A tyrosine on one of the target's strands offers a binder both an aromatic ring to lean against and a hydroxyl group for hydrogen bonding. The target is a copper amine oxidase-like N-terminal domain-containing protein from a Bacillota bacterium, and the binder is a helical minibinder of 91 residues.

Target sequence: MGVSLTAATKKLFVPARAAFEAKGAAVSFDAADPKNPVLVARKGATEIRVPINTNLAYVNGTAVELDGVAVFTGSGTTYVPQSAVDLIA

Starting binder: SLHNEFMLRLLERMAREMRRLLRSVASSVRRMSAEVQEVFRSLVRMYQELRRLIREARESGNPVEIRAVRILARQHLDTIQEFARVVRALQ

This is the structural model for those sequences.
Amino acid sequence: MGVSLTAATKKLFVPARAAFEAKGAAVSFDAADPKNPVLVARKGATEIRVPINTNLAYVNGTAVELDGVAVFTGSGTTYVPQSAVDLIA
Amino acid sequence: SLHNEFMLRLLERMAREMRRLLRSVASSVRRMSAEVQEVFRSLVRMYQELRRLIREARESGNPVEIRAVRILARQHLDTIQEFARVVRALQ
């Protein structure tokens, strides 16, 4: 019951900056390779890197599979699955 | 272009489907836990965001933006479908 609801919550897409900042993380965008931009969220000793157009996040370099694909819109907003935001304690 | 118009109309159909699904469970959700109700409100909020993104994509006509919005819409519709299944199982 709670497990099923948690699964639906993990798939919920949210505006990444607002969601990460609400958990106290600082957000930046790494476009050193413009073909492969990365959303970066940092809080304390934790760094989350979310490569755009992938279903992956890297927690201090360790890969974690997300429940959806991170998307950057033409309006400049990145949307990530809630499961990416949940990687911040 | 004709391809852009096809994709925009697809997006608009997906948004109508999201609305229908959310409305179909709304009354049941009100009788459920605060946690279920909070998830429902978040789903509605993102649905409203998608409606705005679809409108902006139509106004811009930018195929890159249309594709991005399509990916979001597909994923959100899938999430709403899963949520609706959970709510129906809890009834």

That tyrosine is the target's Tyr79. The site also includes Phe13 and Val71 on strands, Leu5 and Lys11 in helical stretches, and Leu12, Val69 and Gly74 in loops. The binder meets them with its second and third helices. All structures and binding effects here are computed, and none has been measured. Substitutions are always in the binder, and each variant is built on, and compared with, the best design so far.

We begin with Q75V in helix 3, where Gln75 lies against the target's Phe13, Gly68 and Val69 and hydrogen-bonds to that valine's backbone. Under Q75V, the interface is predicted to become weaker, and no reliable binding pose emerges. Valine is shorter and has no polar group, so the likely cost is both reach and the hydrogen bond.

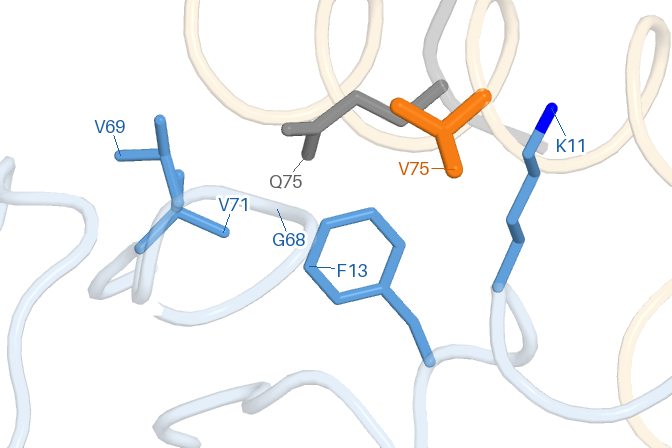
Q75V near the target's Lys11, Phe13, Val69 and Val71, with the old side chain in gray, the new one in orange and target residues in blue. Dashes in these pictures mark polar contacts in a single prediction; some don't hold up in repeat predictions, and the text doesn't count them.

E35D/L90R shortens Glu35 in helix 2, which touches the target's Leu5, and replaces Leu90 in helix 3, which has no lasting contact. The pair appears to have little effect on predicted binding. Asp35 lets go of Leu5 while Arg90 reaches it, and the binder's Glu82 picks up the target's Val3. These gains and losses may simply cancel.

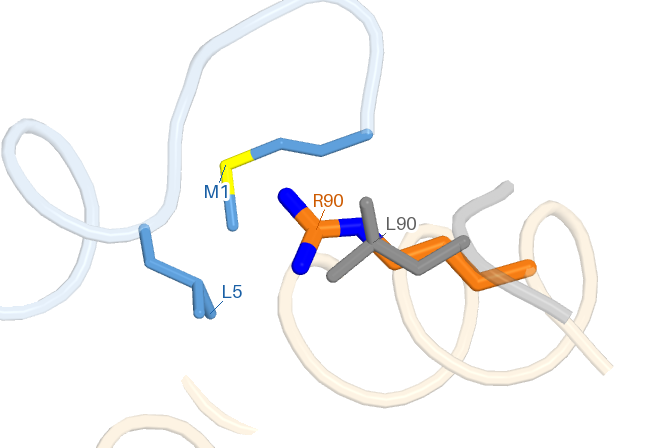
L90R with the target's Met1 and Leu5.

I71Y puts an aromatic ring in helix 3 where Ile71 rests against the target's Val71. This variant is expected to associate about as readily as the starting design. Tyr71 only grazes Val71, so its extra bulk seems to add no useful packing.

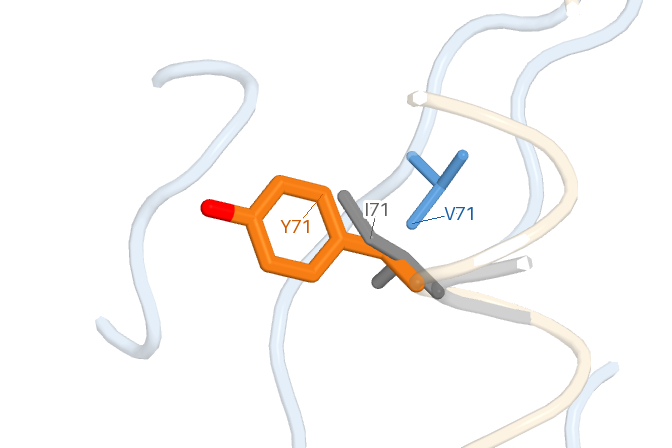
I71Y beside the target's Val71.

M18E/A89Q changes Met18 in helix 1 and Ala89 in helix 3, neither of which keeps steady contact with the target. Under these substitutions, the modelled interface becomes stronger, and both are carried forward. Gln89 touches the target's Val3 and hydrogen-bonds to its backbone, while Glu18 stays clear of the target. Glutamine's length and amide make a plausible explanation, but neither change is tested alone, so the credit stays with the pair.

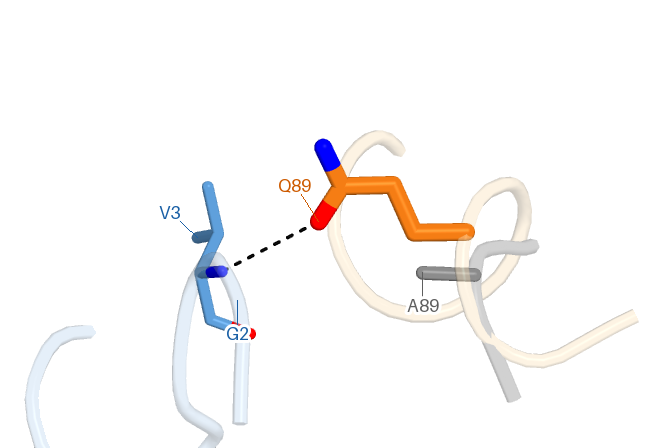
A89Q with the target's Gly2 and Val3.

L53D places an acid in helix 2 where Leu53 leans on the target's Thr73 and Tyr79. It appears to improve predicted binding, and it is kept. Asp53 retains both contacts and hydrogen-bonds to the target's Thr73, Ser75 and Tyr79. The binder's Glu49 also gains the target's Pro15, while the binder's Leu72 loses the target's Val71. Threonine, serine and tyrosine all carry hydroxyls, so a carboxylate probably satisfies polar groups that leucine could only cover.

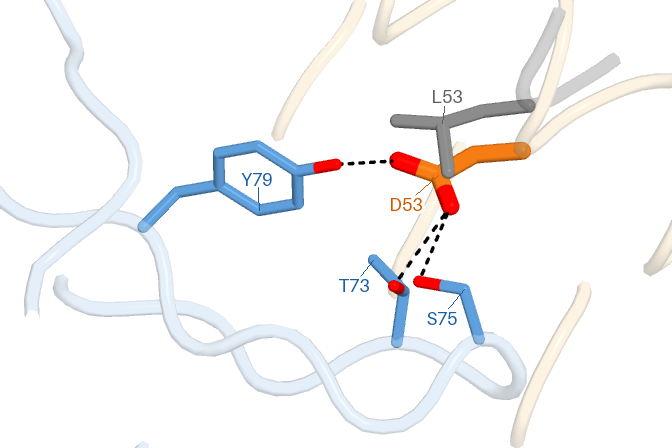
L53D among the target's Thr73, Ser75 and Tyr79.

D53K reverses the charge of the aspartate bonded to those target residues. The variant is predicted to associate less readily than the best design so far. Lys53 still bonds to Thr73 and Ser75, but no longer to Tyr79, and the binder's Glu49 loses Pro15. New contacts from the binder's Glu56 to Ser75 and Leu90 to the target's Met1 do not make up the difference. A compact acceptor seems to fit this cluster better than a long, flexible donor.

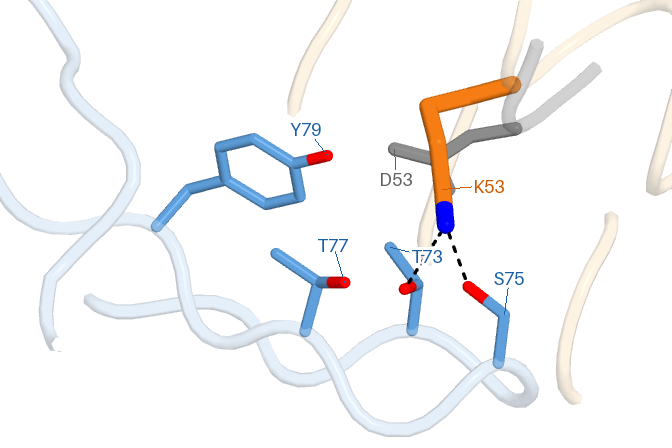
D53K with the target's Thr73, Ser75, Thr77 and Tyr79.

E49I alters Glu49, a helical turn away, which touches the target's Pro15 and Tyr79 and hydrogen-bonds to the tyrosine. Under E49I, the interface is expected to become much weaker. Ile49 keeps only a nonpolar contact with Tyr79, and the binder's Asp53 loses its hold on the target's Thr73 and Ser75. Glutamate may therefore help position the neighboring hydrogen bonds as well as supplying its own.

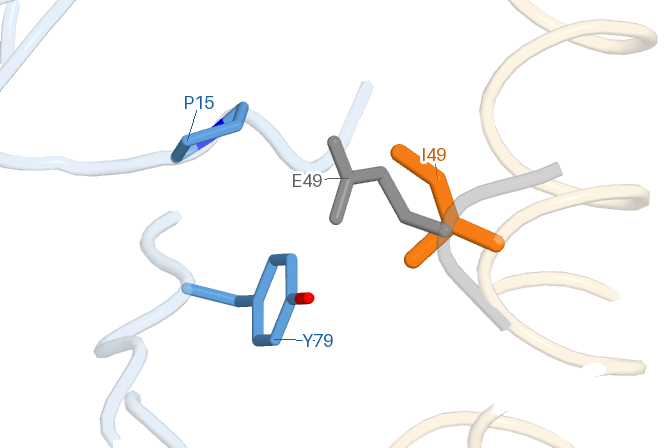
E49I with the target's Pro15 and Tyr79.

Q75V now returns in a binder carrying M18E/L53D/A89Q, where Gln75 still touches the target's Phe13 and Gly68 and bonds to the backbone of the target's Val69. It appears to impair predicted binding severely, again leaving no trustworthy pose. The improvements elsewhere evidently cannot stand in for this glutamine.

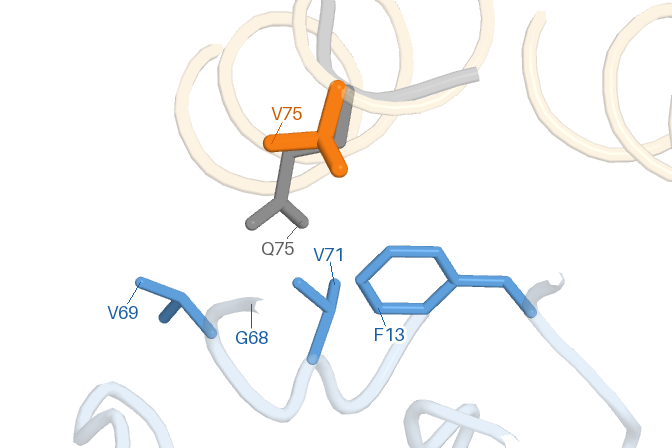
The Q75V variant laid onto the earlier design's pose, with the target's Phe13, Gly68, Val69 and Val71.

R85E reverses the charge of Arg85 in helix 3, which has no steady partner on the target. The variant is modelled as associating about as readily as the best design so far. Glu85 brushes the target's Met1, while the binder's Glu82 trades contact with the target's Ala8 for a salt bridge to Lys11. A new salt bridge need not bring a net gain, perhaps because charged groups give up favorable contacts with water to form it.

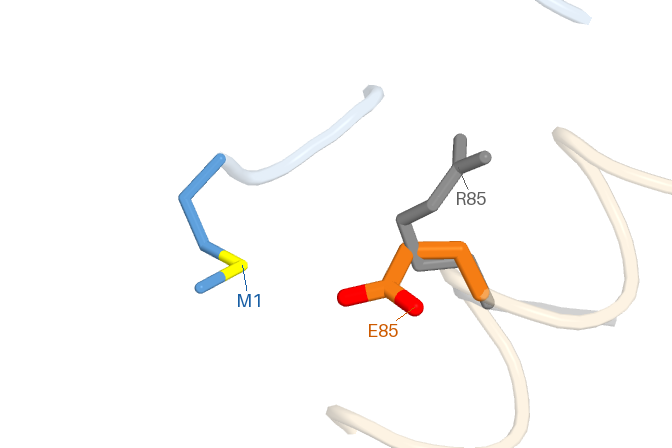
R85E near the target's Met1.

E49P revisits the glutamate that touches the target's Pro15 and bonds to Tyr79. Under E49P, the computed interface becomes weaker. Pro49 still touches Tyr79 but, like isoleucine, loses the hydrogen bond and Pro15, while the binder's Leu90 gains the target's Met1. The shared losses suggest that glutamate's reach and carboxylate matter. Proline also tends to strain helices, so it is notable that the drop is smaller than with isoleucine, possibly because Asp53 keeps its bonds here.

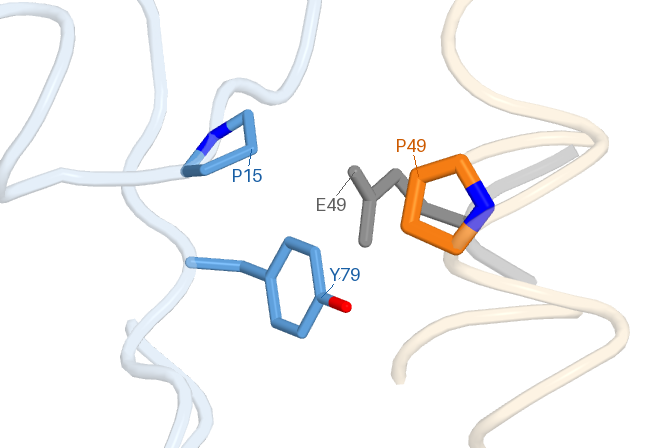
E49P with the target's Pro15 and Tyr79.

F83R exchanges Phe83 in helix 3, which sits against the target's Leu5, for a charged residue. It appears to impair predicted binding greatly, and the binder finds no dependable pose. Phenylalanine and leucine exclude water together, whereas arginine would probably have to bury its charge against a nonpolar partner.

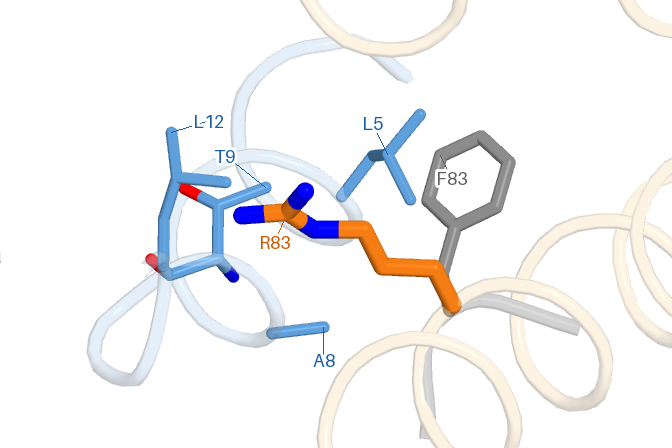
F83R with the target's Leu5, Ala8, Thr9 and Leu12.

E65D shortens Glu65 in helix 3, which touches the target's Gly74. The variant is predicted to associate more readily and becomes the best design so far. Asp65 keeps that contact and adds a hydrogen bond to the glycine's backbone, and the binder's Arg52 now bonds to the target's Ser75 and Tyr79. Glycine leaves its backbone accessible, and the shorter acid probably meets it at a better distance.

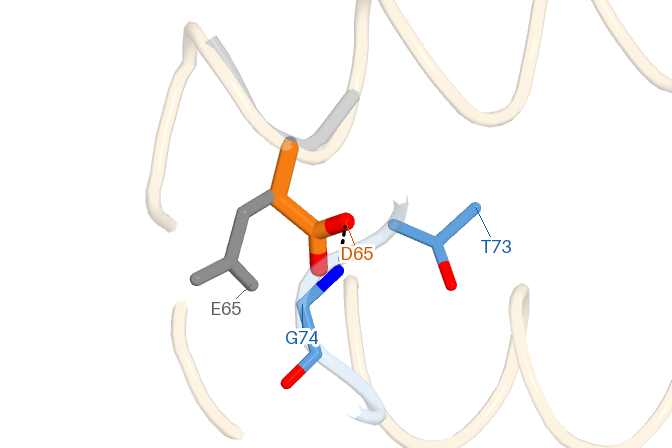
E65D beside the target's Thr73 and Gly74.

D78E lengthens Asp78 in helix 3, which makes no consistent target contact. Under D78E, the interface is expected to become neither stronger nor weaker. Glu78 also stays clear. The binder's Gln75 gains the target's Gly68, Asp65 loses its packing against Gly74 but keeps the hydrogen bond, and Arg52 loses its bonds to Ser75 and Tyr79. Those arginine bonds thus seem dispensable.

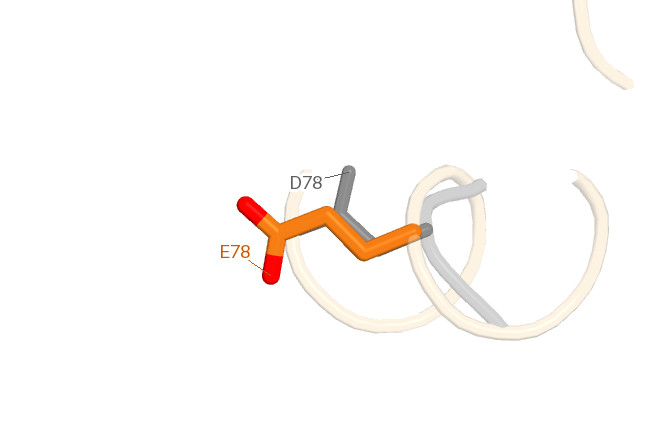
D78E, with no target residue close enough to be drawn.

I71Y/E82D changes Ile71, against the target's Val71, together with Glu82, which lies along the target's Ala7 and Ala8. The pair appears to impair predicted binding markedly. Tyr71 touches the target's Val69 and Val71, and Asp82 leaves the alanines for a salt bridge with Lys11. The binder's Met46 shifts from Tyr79 to Leu12, Arg52 loses Ser75, and the binder's own Val69 loses Thr73. This suggests a broad shift in fit, which cannot be assigned to either substitution alone.

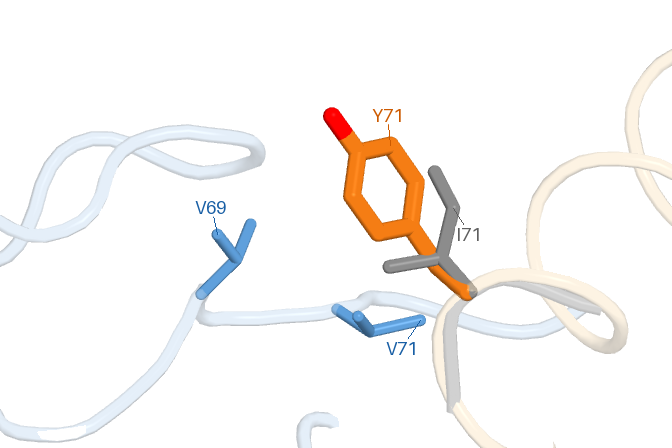
I71Y, from I71Y/E82D, with the target's Val69 and Val71.

I71Y/D78E again replaces the isoleucine touching the target's Val71, this time along with the noncontacting Asp78. The variant is expected to associate less readily than the best design so far. Tyr71 reaches the target's Phe13, Val69 and Val71 and bonds to the Val69 backbone, while Glu78 skims Lys11. The binder's Met46 gains Val14 and Pro15, but Ser42 and Leu43 lose Leu12, and Arg52 loses Ser75. Each substitution was roughly neutral alone, though I71Y was tested on the starting design. Here the local gains may come at the expense of helix 2's seating.

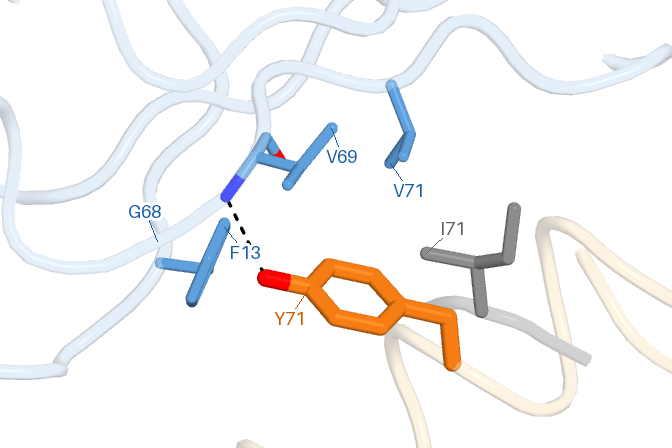
I71Y, from I71Y/D78E, with the target's Phe13, Gly68, Val69 and Val71.

V39E/D53L changes Val39 in helix 2, which touches the target's Leu5, and Asp53, bonded to the target's Thr73, Ser75 and Tyr79. Under this pair, the modelled interface becomes far weaker. Glu39 moves to the target's Thr9 and Leu12, and Leu53 touches Thr73 and Tyr79 without hydrogen bonds. The binder's Glu35 loses Leu5, and Arg52 and Glu56 lose Ser75. Undoing L53D probably accounts for some of the decline, and a charge beside Leu5 may add to it.

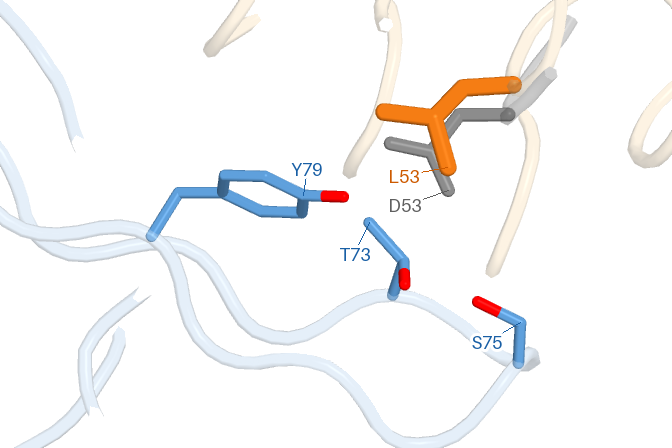
D53L with the target's Thr73, Ser75 and Tyr79.

M14L/A68S replaces Met14 in helix 1, which has no regular target contact, and Ala68 in helix 3, which lightly touches the target's Val71 and Phe72. It appears to leave predicted binding essentially unchanged. Leu14 stays off the target, Ser68 makes the same faint contacts, and the binder's Asp65 loses only its packing against Gly74. Both changes are conservative and probably too peripheral to matter.

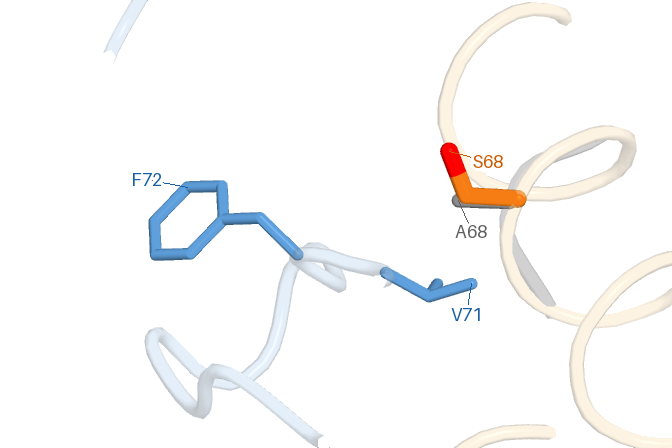
A68S near the target's Val71 and Phe72.

The best design overall carries M18E/L53D/E65D/A89Q. It is predicted to bind far better than the starting design, and its interface is modelled with confidence.

Final binder: SLHNEFMLRLLERMAREERRLLRSVASSVRRMSAEVQEVFRSLVRMYQELRRDIREARESGNPVDIRAVRILARQHLDTIQEFARVVRQLQ

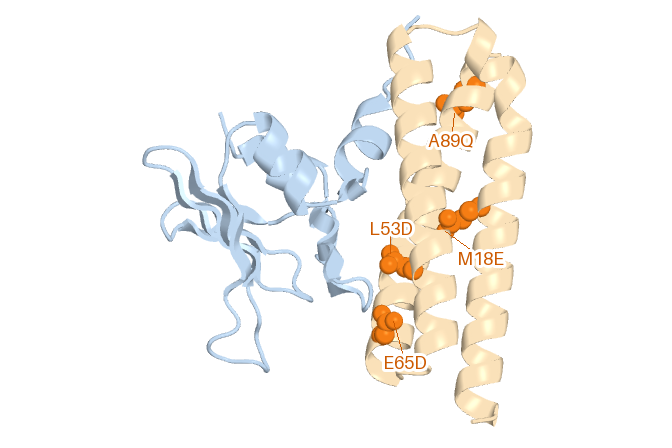
The final complex, with the target in pale blue, the binder in pale orange and side chains that differ from the start as orange spheres.

The predictions favor a binder that matches this target's polar and nonpolar patches separately. Around the target's Thr73, Ser75 and Tyr79, they favor a short acid at binder position 53 and glutamate at 49. Exposed target backbone suits aspartate at 65, for Gly74, and glutamine at 75, for Val69. The target's Leu5 calls for nonpolar partners, notably Phe83 and probably Val39. The binder's Met46 and Leu72 cover Phe13 and Tyr79, though neither is varied here. Glu18 and Gln89 are favored only as a pair, and Gln89's contact with Val3 is not among the final design's steady ones.

The predictions argue against lysine or leucine at 53, isoleucine or proline at 49, valine at 75 and arginine at 83. Tyrosine at 71 brings no predicted benefit, and neither variant that gains a salt bridge to the target's Lys11 improves. What they favor most clearly is side chains of the right length to reach the target's hydroxyls and backbone, with the hydrophobic cover over Leu5 left intact.